Target: thiamine-phosphate synthase, from Deferribacterales: MCSKYRQKISHYLKLYLILETDMLKIPLEEFIPQVVSGGVTAIQLRDKKLTAKQRYENGLKIKEFIKDKDIMITVNDRLDLALALEIDAIHVGVKDIPPYVIKELYPDILVGYSCNNFEDLEVAEKSKVSYIGVGPAFLTSTKDDLRPLIGPDGIKEIISKTDIPSVAIGGINLQNCHQLVDTGVKGVAVSSEICRSPNPYETAKKFREFFP
Starting binder, an antibody Fv with heavy chain (H:) and light chain (L:): VH: EVQLQESGPSLVKPSQTLSLTCSVTGDSVTDEAWSWIRKFPGNKLEYMGYISSSGKTLYHPSLKSRISITRDTSKNQYYLQLNSVTTEDTATYYCASLLGDVWGAGTTVTVSS VL: DIVLTQSPATLSVTPGDSVSLSCRASQSIGTNLHWYQQKSHESPRLLIKYASTLESGIPSRFSGSGSGTDFTLSINSVETEDFGMYFCQQIYTQIITFGGGTKLEIK

A model of the two together, with the target as the first chain:
Amino acid sequence: MCSKYRQKISHYLKLYLILETDMLKIPLEEFIPQVVSGGVTAIQLRDKKLTAKQRYENGLKIKEFIKDKDIMITVNDRLDLALALEIDAIHVGVKDIPPYVIKELYPDILVGYSCNNFEDLEVAEKSKVSYIGVGPAFLTSTKDDLRPLIGPDGIKEIISKTDIPSVAIGGINLQNCHQLVDTGVKGVAVSSEICRSPNPYETAKKFREFFP
Amino acid sequence: EVQLQESGPSLVKPSQTLSLTCSVTGDSVTDEAWSWIRKFPGNKLEYMGYISSSGKTLYHPSLKSRISITRDTSKNQYYLQLNSVTTEDTATYYCASLLGDVWGAGTTVTVSS
Amino acid sequence: DIVLTQSPATLSVTPGDSVSLSCRASQSIGTNLHWYQQKSHESPRLLIKYASTLESGIPSRFSGSGSGTDFTLSINSVETEDFGMYFCQQIYTQIITFGGGTKLEIK
Repeated sequence: MCSKYRQKISHYLKLYLILETDMLKIPLEEFIPQVVSGGVTAIQLRDKKLTAKQRYENGLKIKEFIKDKDIMITVNDRLDLALALEIDAIHVGVKDIPPYVIKELYPDILVGYSCNNFEDLEVAEKSKVSYIGVGPAFLTSTKDDLRPLIGPDGIKEIISKTDIPSVAIGGINLQNCHQLVDTGVKGVAVSSEICRSPNPYETAKKFREFFP
Repeated sequence: EVQLQESGPSLVKPSQTLSLTCSVTGDSVTDEAWSWIRKFPGNKLEYMGYISSSGKTLYHPSLKSRISITRDTSKNQYYLQLNSVTTEDTATYYCASLLGDVWGAGTTVTVSS
Repeated sequence: DIVLTQSPATLSVTPGDSVSLSCRASQSIGTNLHWYQQKSHESPRLLIKYASTLESGIPSRFSGSGSGTDFTLSINSVETEDFGMYFCQQIYTQIITFGGGTKLEIK
């Protein structure tokens, strides 16, 4: 089964929510409809601090909330969760199961890959991943990894060496997002600025205006 | 409202370890990244390092061998430890949020025999 | 390290004057530059973030401009409470650095 997201991947990268449910200021059942209505095009189930069971249960709720919407849903890291949730898209980084292994085991699953440098890009190209997340773009208080900050210029340089659809990630907020518009990315991946927002609809809408 | 307050000794002898505490109120120490910044005589500011919301640290390379930033989530505090101080470490020490929107009042530390 | 060079080191003005303070970066930093004010016996206060965004609660007589390597803090009609030190800070790299400061003093 080929992932249905492949034909429109550049659309799904326009506003890519990285979901951390422990950051939310309103209930999940109110949050998801607001960000979708605001213009979110993809949701990554991240929640690294939660148990596998908690991530599974949240995943089921989110799938129900978006079942009639054209939203890409991805699972971070955990291939087993993606399979259990029947989600046909996964995002992995340098410390996770290599993307070429995932593609060999499950050829139809859509794979996204995190790129910080050209060695990461080489892995992404050889594995024929469907998209890359490129960053970190900006300094952020909420990042779990301390990978070298590459900035908008570093992102532009990595993207110049590939045709793979790209999304910028790391430290993106409403004040710095404009610096990413001319890098060649298809959109931005955002976590805390949306997750912690008291008005997720308006915040998502403002982000989406950078990548209409 | 987030507030930061430094505490610790005002006088430390050369070769000793400087230990400072930042008490955080109005936010959890795990919800943001928190930094230590110092101001030398002559009004020069130095960003010493920070601890991220996940507990990972980044230090200025010139201090890397001597500095440690840690936190205690149960006390809602984070700490500076600077080993092997010299008179050149005499400064006003500030705790602050990573991106600089909240600062403590600062504490002056003199390193003198 | 990215070096931030502030000029002038001291600026003497009369209240009511309009002034501009310069910060120059040793390499392009986009708009990843903040401005701080530090009055005597106070901690630094964030004035401008990302080169041009006025921080909440800061008077509108303060403004920031610039991108790349050249940045300006402008104060339209300096008031007596504005005298003190002004610092720029870059947040483009993980090794965060400050400029050397400009002292704004009464003429």

Every structure and every binding outcome below is computed, not measured, so read each effect as a prediction from a model.

### Step 1: H:Lys56→Arg with L:Asn32→Ser

Numbering runs straight along each chain as shown. The starting design is the first current lead, and this step changes two of its residues. H:Lys56, in CDR-H2, forms a salt bridge with the target's Asp145 and packs against its Leu146. L:Asn32, in CDR-L1, packs on the target's Phe138 and hydrogen-bonds to its Gln179.

The calculation strongly disfavors the pair, and the current lead stays as it is. The model can't place the edited binder reliably, so there are no new contacts to read. Arg keeps the positive charge of Lys, while Ser is smaller than Asn and offers less to pack on Phe138. That makes the light-chain edit a plausible culprit, but this step can't separate the two.

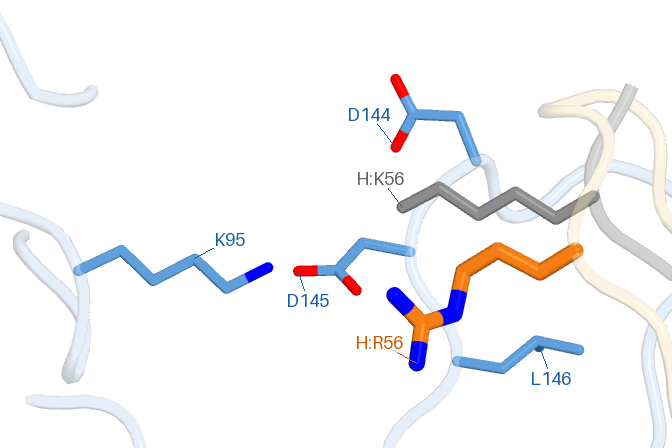
Close-up of H:Lys56→Arg with target residues Lys95, Asp144, Asp145 and Leu146; the old side chain is gray, the new one orange and the target's residues blue. Throughout, dashed lines are the polar contacts of just the one model drawn; the description keeps to bonds found in a majority of the models.

### Step 2: H:Ser52→Val

H:Ser52 is also in CDR-H2. In the current lead it has no steady contact with the target, although Leu146 is close by.

This edit scores above the current lead, a plain predicted gain, and it is carried forward. H:Val52 now packs on the target's Leu146, and L:Gln94 picks up packing on Pro148. The likely reason is simple: a small polar side chain that was doing little gives way to a greasy one beside a greasy neighbor.

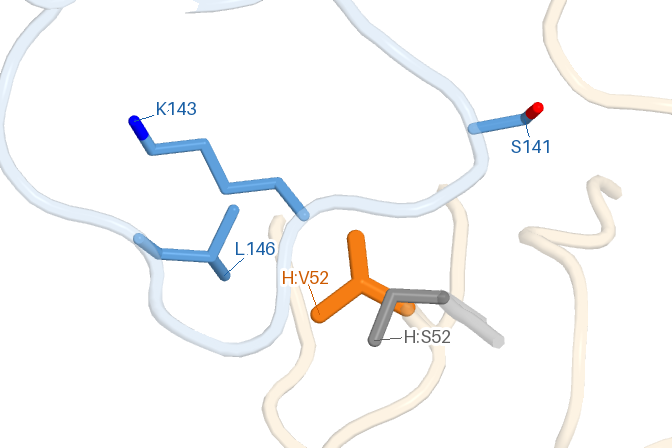
Close-up of H:Ser52→Val with target residues Ser141, Lys143 and Leu146.

### Step 3: H:Leu99→Gly

H:Leu99 sits in CDR-H3, next to H:Leu98. Its own contact is marginal: it only grazes the target's Leu139 and Ser141.

The modelled interface deteriorates, so the edit is dropped. H:Gly99 has no steady target contact, and H:Leu98 loses its packing on Leu139. There are gains on the light chain, where L:Ile91 packs on Leu139 and L:Tyr92 hydrogen-bonds to Asp153, but they don't make up for it. Gly has no side chain and makes a loop more flexible, which may unsettle H:Leu98 next door.

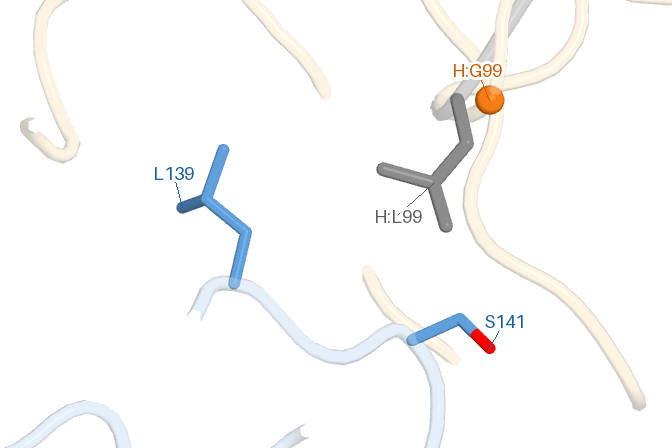
Close-up of H:Leu99→Gly with target residues Leu139 and Ser141.

### Step 4: H:Lys56→Asp with H:Leu98→Pro

In the current lead, H:Lys56 still packs on the target's Leu146, but its charge now lies near a like charge, the target's Lys95. H:Leu98, in CDR-H3, packs on Leu139 and Ser141.

Together these edits bring a large predicted loss, and the current lead is unchanged. No trustworthy placement comes out of the model, so the contacts can't say which edit hurts. Pro is a reasonable suspect, since it restricts the backbone and is smaller than Leu, but swapping Lys for Asp also reverses a charge.

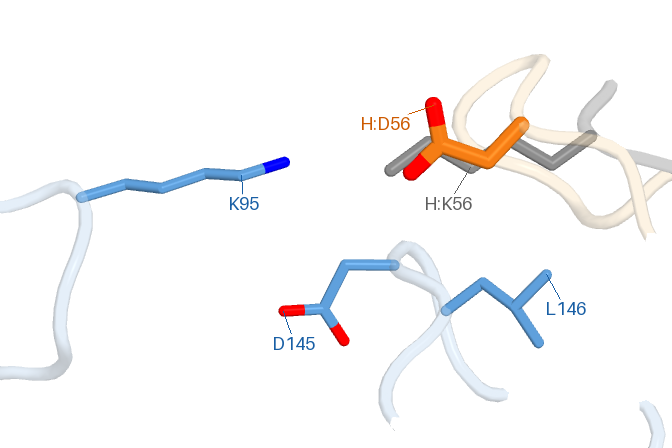
Close-up of H:Lys56→Asp with target residues Lys95, Asp145 and Leu146.

### Step 5: L:Gln94→Tyr

L:Gln94 is in CDR-L3. Its side chain hydrogen-bonds to the backbone of the target's Arg147, and it packs on Pro148 and Leu149.

The calculation disfavors Tyr here by a wide margin, and Gln stays. Oddly, L:Tyr94 looks fine locally: it keeps the hydrogen bond to the Arg147 backbone, keeps both packing contacts and adds Leu139. The losses are on the heavy chain, where H:Val52 comes off Leu146 and H:Ser54 loses its hydrogen bond to the Asp144 backbone. Perhaps the bulkier ring shifts the binder slightly, trading heavy-chain contacts for its own.

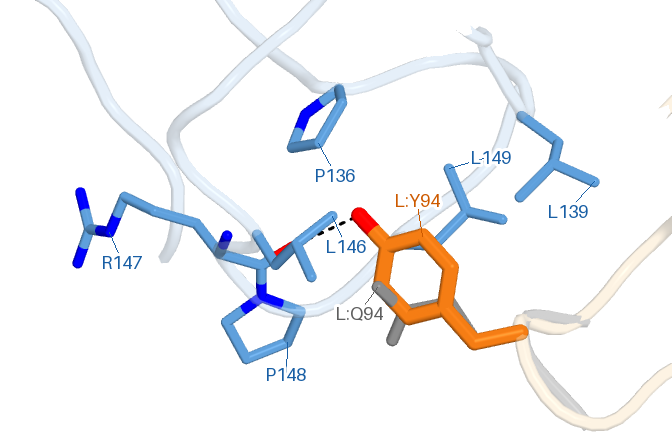
Close-up of L:Gln94→Tyr with target residues Pro136, Leu139, Leu146, Arg147, Pro148 and Leu149.

### Step 6: H:Glu32→Asn with H:Thr57→Leu

H:Glu32, in CDR-H1, hydrogen-bonds to the target's Ser141 and forms a salt bridge with its Arg196. H:Thr57, in CDR-H2, makes only slight contact with Leu146.

The pair scores below the current lead, a plain loss, and isn't kept. H:Asn32 holds on to the Ser141 hydrogen bond but, being neutral, has no salt bridge with Arg196. H:Leu57 touches Leu146 no more than Thr did, despite its extra bulk. L:Tyr92 gains a hydrogen bond to Asp153. The missing salt bridge is the visible cost, though the step doesn't prove that it drives the result.

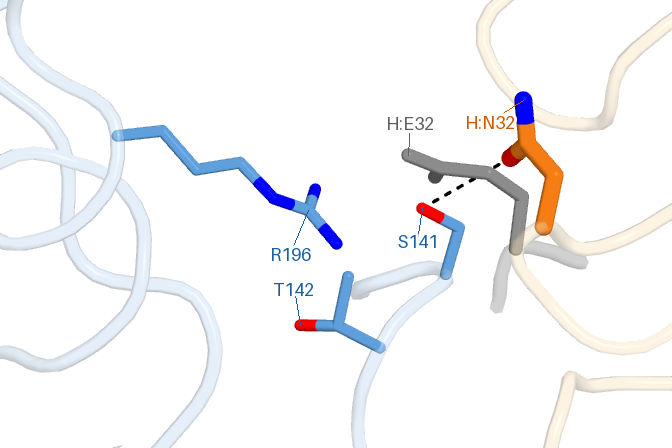
Close-up of H:Glu32→Asn with target residues Ser141, Thr142 and Arg196.

### Step 7: H:Ala33→Val with L:Tyr92→Ser

H:Ala33, in CDR-H1, pairs backbone to backbone with the target's Ser141 and packs on it. L:Tyr92, in CDR-L3, has only weak contact with Leu149 and Asp153.

The modelled interaction gets stronger, and both edits join the current lead. H:Val33 keeps the backbone pairing and the Ser141 packing, and reaches Lys143 as well. Elsewhere in the heavy chain, Val52 packs on Asp145, while Ser53 packs on Asp144 and gains a backbone-to-backbone hydrogen bond with Lys143. Against that, H:Leu98 loses Leu139, and L:Ser92 just grazes Leu149. Val's extra bulk fits the added packing, but the two edits arrive together, so the credit is shared.

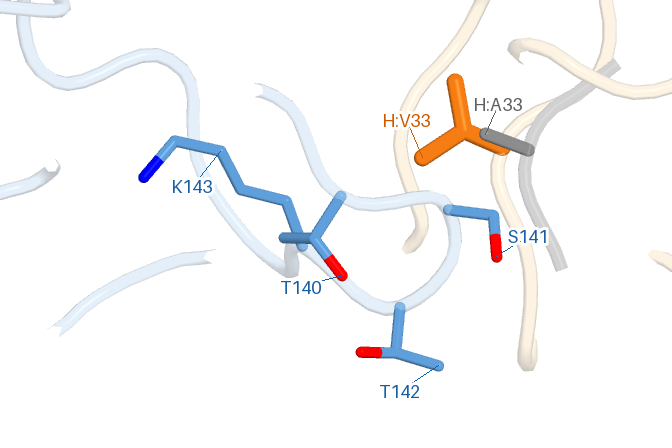
Close-up of H:Ala33→Val with target residues Thr140, Ser141, Thr142 and Lys143.

### Step 8: H:Glu32→Gln

This edit alters H:Glu32 alone. In the current lead it still has its hydrogen bond to the target's Ser141 and its salt bridge with Arg196.

The score is essentially level, so Glu stays. That is surprising given the contacts: H:Gln32 only brushes Ser141, the salt bridge is gone, and H:Val52 loses its packing on Asp145. The contacts don't explain why so little changes. One cautious reading is that this salt bridge adds little to the predicted binding.

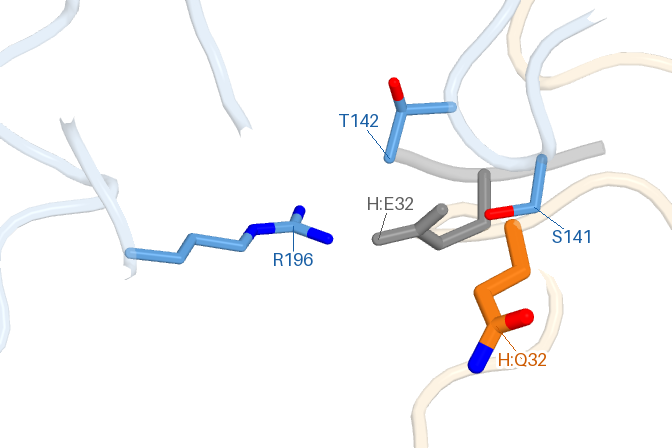
Close-up of H:Glu32→Gln with target residues Ser141, Thr142 and Arg196.

### Step 9: L:Asn32→Tyr

L:Asn32 is edited by itself this time. It packs on the target's Phe138 and hydrogen-bonds to Gln179.

The calculation puts this far below the current lead, and Asn is retained. The model gives no dependable pose, so the new contacts are unknown. Tyr is much larger than Asn, and the likeliest problem is a lack of room between Phe138 and Gln179.

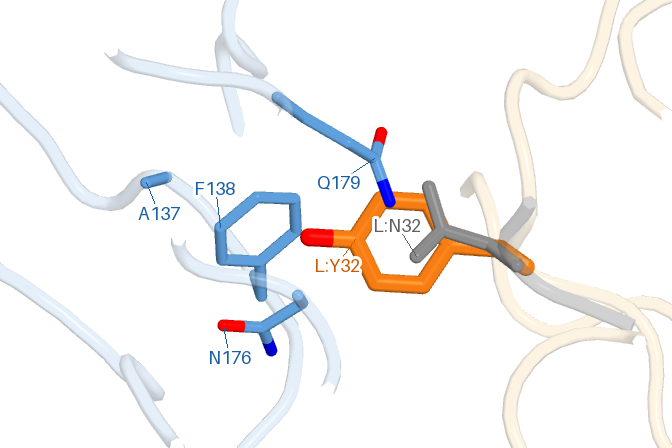
Close-up of L:Asn32→Tyr, with the variant laid onto the earlier design's pose, and target residues Ala137, Phe138, Asn176 and Gln179.

### Step 10: L:Thr93→Ile with L:Gln94→Phe

Both residues are in CDR-L3. L:Thr93 has slight contact with the target's Leu139 and Leu149. L:Gln94 hydrogen-bonds to the Arg147 backbone and packs on Pro148 and Leu149.

The prediction is a heavy loss, and neither edit is carried forward. Again the binder can't be placed with confidence. Phe can't make the side-chain hydrogen bond that Gln does, which is a likely part of the cost, but the share due to L:Ile93 is unknown.

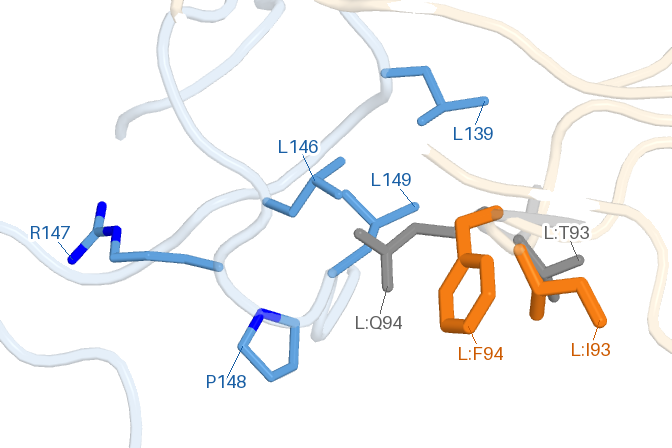
Close-up of L:Gln94→Phe and L:Thr93→Ile, with the variant laid onto the earlier design's pose, and target residues Leu139, Leu146, Arg147, Pro148 and Leu149.

### Step 11: H:Lys56→Asp with H:Thr57→Ser

In the current lead, H:Lys56 packs on the target's Leu146 with its charge near that of Lys95. H:Thr57 makes slight contact with Leu146.

This pair is favored by the calculation, a plain gain, and becomes part of the current lead. H:Asp56 still packs on Leu146, and H:Ser57 touches it as lightly as Thr did. H:Val52 gains packing on Asp144, and L:Gln94 moves its hydrogen bond from the Arg147 backbone to that of Leu146. Removing a positive charge from beside Lys95 is a sensible explanation, though the model shows no salt bridge to H:Asp56 and H:Ser57 may contribute. The same Asp was part of the losing pair in step 4, which shifts suspicion there toward H:Pro98.

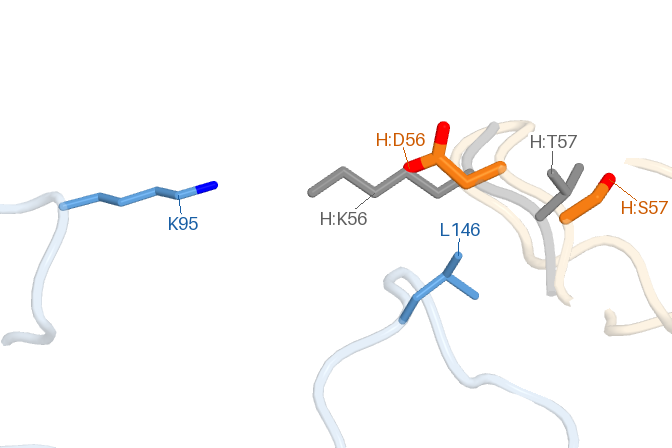
Close-up of H:Lys56→Asp and H:Thr57→Ser with target residues Lys95 and Leu146.

### Step 12: L:Asn32→Gln

L:Asn32 has the same partners as before: packing on the target's Phe138 and a hydrogen bond to Gln179. Gln carries the same amide group on a longer side chain.

It scores far below the current lead, which keeps Asn. L:Gln32 only skims Phe138, Asn176 and Gln179. Its neighbors slip too: L:Thr31 loses its hydrogen bond to and packing on His178, and L:Tyr50 comes off Asn176. Since the chemistry is the same, the added length is the probable fault.

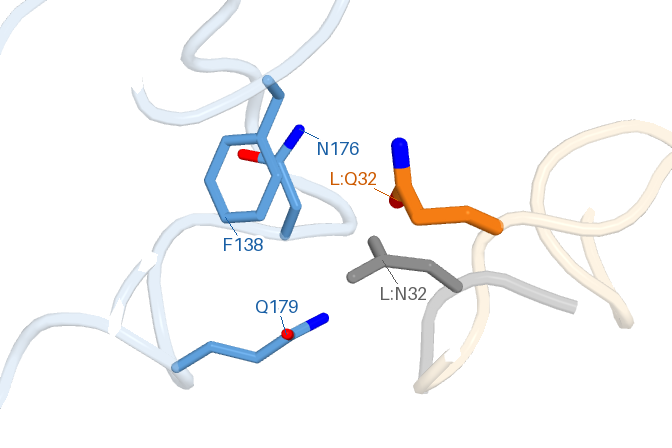
Close-up of L:Asn32→Gln with target residues Phe138, Asn176 and Gln179.

### Step 13: L:Ile96→Pro

L:Ile96, in CDR-L3, packs on the target's Leu139.

The modelled interface improves, and Pro goes into the current lead. L:Pro96 still packs on Leu139. In addition, H:Leu98 now packs on Thr140, and L:Gln94 hydrogen-bonds to the backbone of Arg147 as well as Leu146. Pro is nonpolar, like Ile, and stiffens the backbone, which may help hold the loop in a good shape.

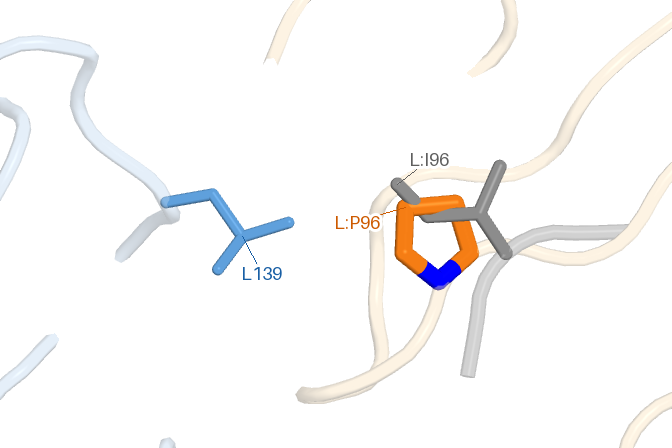
Close-up of L:Ile96→Pro with target residue Leu139.

### Step 14: H:Leu98→Arg

H:Leu98, in CDR-H3, packs on the target's Thr140 in the current lead.

The modelled interaction gets much weaker, and Leu stays. H:Arg98 packs on Ser141 but brings its positive charge near the target's Arg196. H:Glu32 loses its hydrogen bond to Ser141, and both H:Val33 and H:Val52 lose their packing on Lys143. Repulsion between like charges is the natural inference.

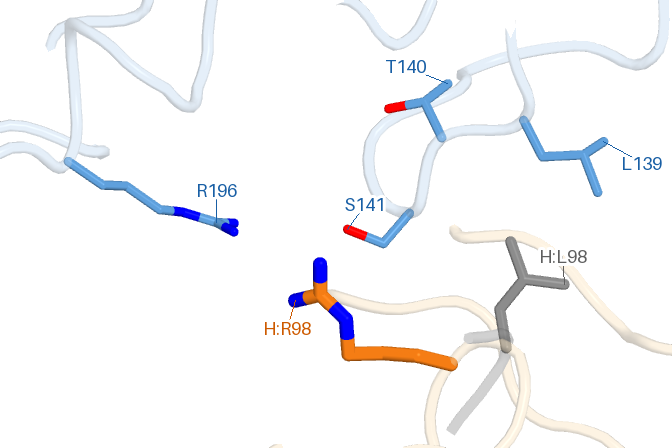
Close-up of H:Leu98→Arg with target residues Leu139, Thr140, Ser141 and Arg196.

### Step 15: L:Gln94→Pro

L:Gln94 now hydrogen-bonds to the backbone of both Leu146 and Arg147 on the target, and packs on Pro148.

Pro is disfavored by a large margin, so Gln remains. L:Pro94 merely grazes Leu139 and Leu149, and H:Val52 loses its packing on Asp144. Pro's side chain can't form hydrogen bonds, so both of those backbone contacts disappear.

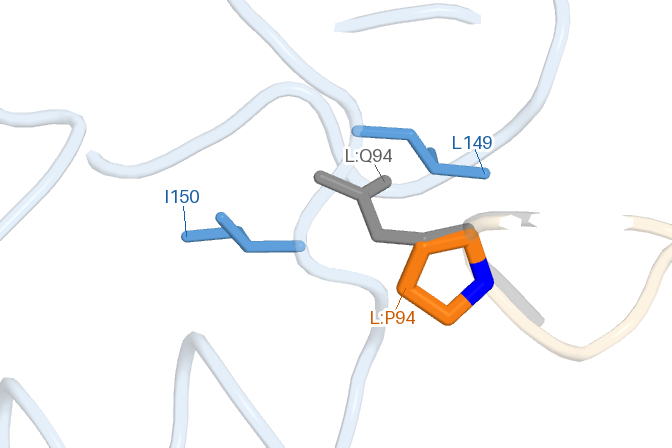
Close-up of L:Gln94→Pro, with the old binder laid onto the new pose, and target residues Leu149 and Ile150.

### Where the run ends

The best design is the one from step 13, predicted to be far better than the start. It carries H:Ala33→Val, H:Ser52→Val, H:Lys56→Asp, H:Thr57→Ser, L:Tyr92→Ser and L:Ile96→Pro.

Final sequence: VH: EVQLQESGPSLVKPSQTLSLTCSVTGDSVTDEVWSWIRKFPGNKLEYMGYIVSSGDSLYHPSLKSRISITRDTSKNQYYLQLNSVTTEDTATYYCASLLGDVWGAGTTVTVSS VL: DIVLTQSPATLSVTPGDSVSLSCRASQSIGTNLHWYQQKSHESPRLLIKYASTLESGIPSRFSGSGSGTDFTLSINSVETEDFGMYFCQQISTQIPTFGGGTKLEIK

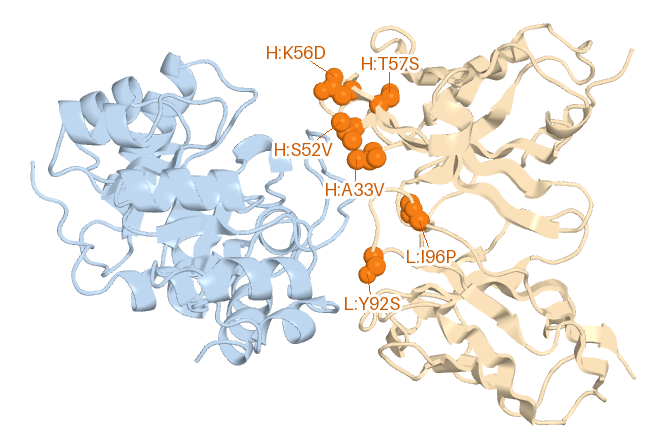
The whole final complex, with the target in pale blue, the binder in pale orange and the side chains that differ from the start as orange spheres.

### What this target wants from a binder

The predictions favor a compact, nonpolar heavy-chain surface against the target's 140–146 loop. Val at H:52 is the clearest case, since it was edited alone and packs by Leu146. Val at H:33 also looks good, but it came with L:Tyr92→Ser. H:98 wants Leu: Arg fails badly there, and so does Pro, though only in a pair. Keep Leu at H:99 rather than Gly.

At H:56, near the target's Lys95, Asp does well alongside H:Ser57, so avoiding a positive charge there is reasonable but not proven. Glu at H:32 can reach Ser141 and Arg196, yet Gln scores about the same, so don't lean on that salt bridge.

On the light chain, two positions are strict. L:32 wants Asn, sized to fit between Phe138 and Gln179: Tyr and Gln both fail badly, as does Ser in a pair. L:94 wants Gln, which bonds to the target's backbone around Leu146 and Arg147. Tyr and Pro are strongly disfavored there, and so is Phe in a pair. L:96 needs a nonpolar residue on Leu139, with Pro preferred to Ile.

Above all, check the whole interface after each edit: L:Tyr94 keeps its own contacts and still scores far worse.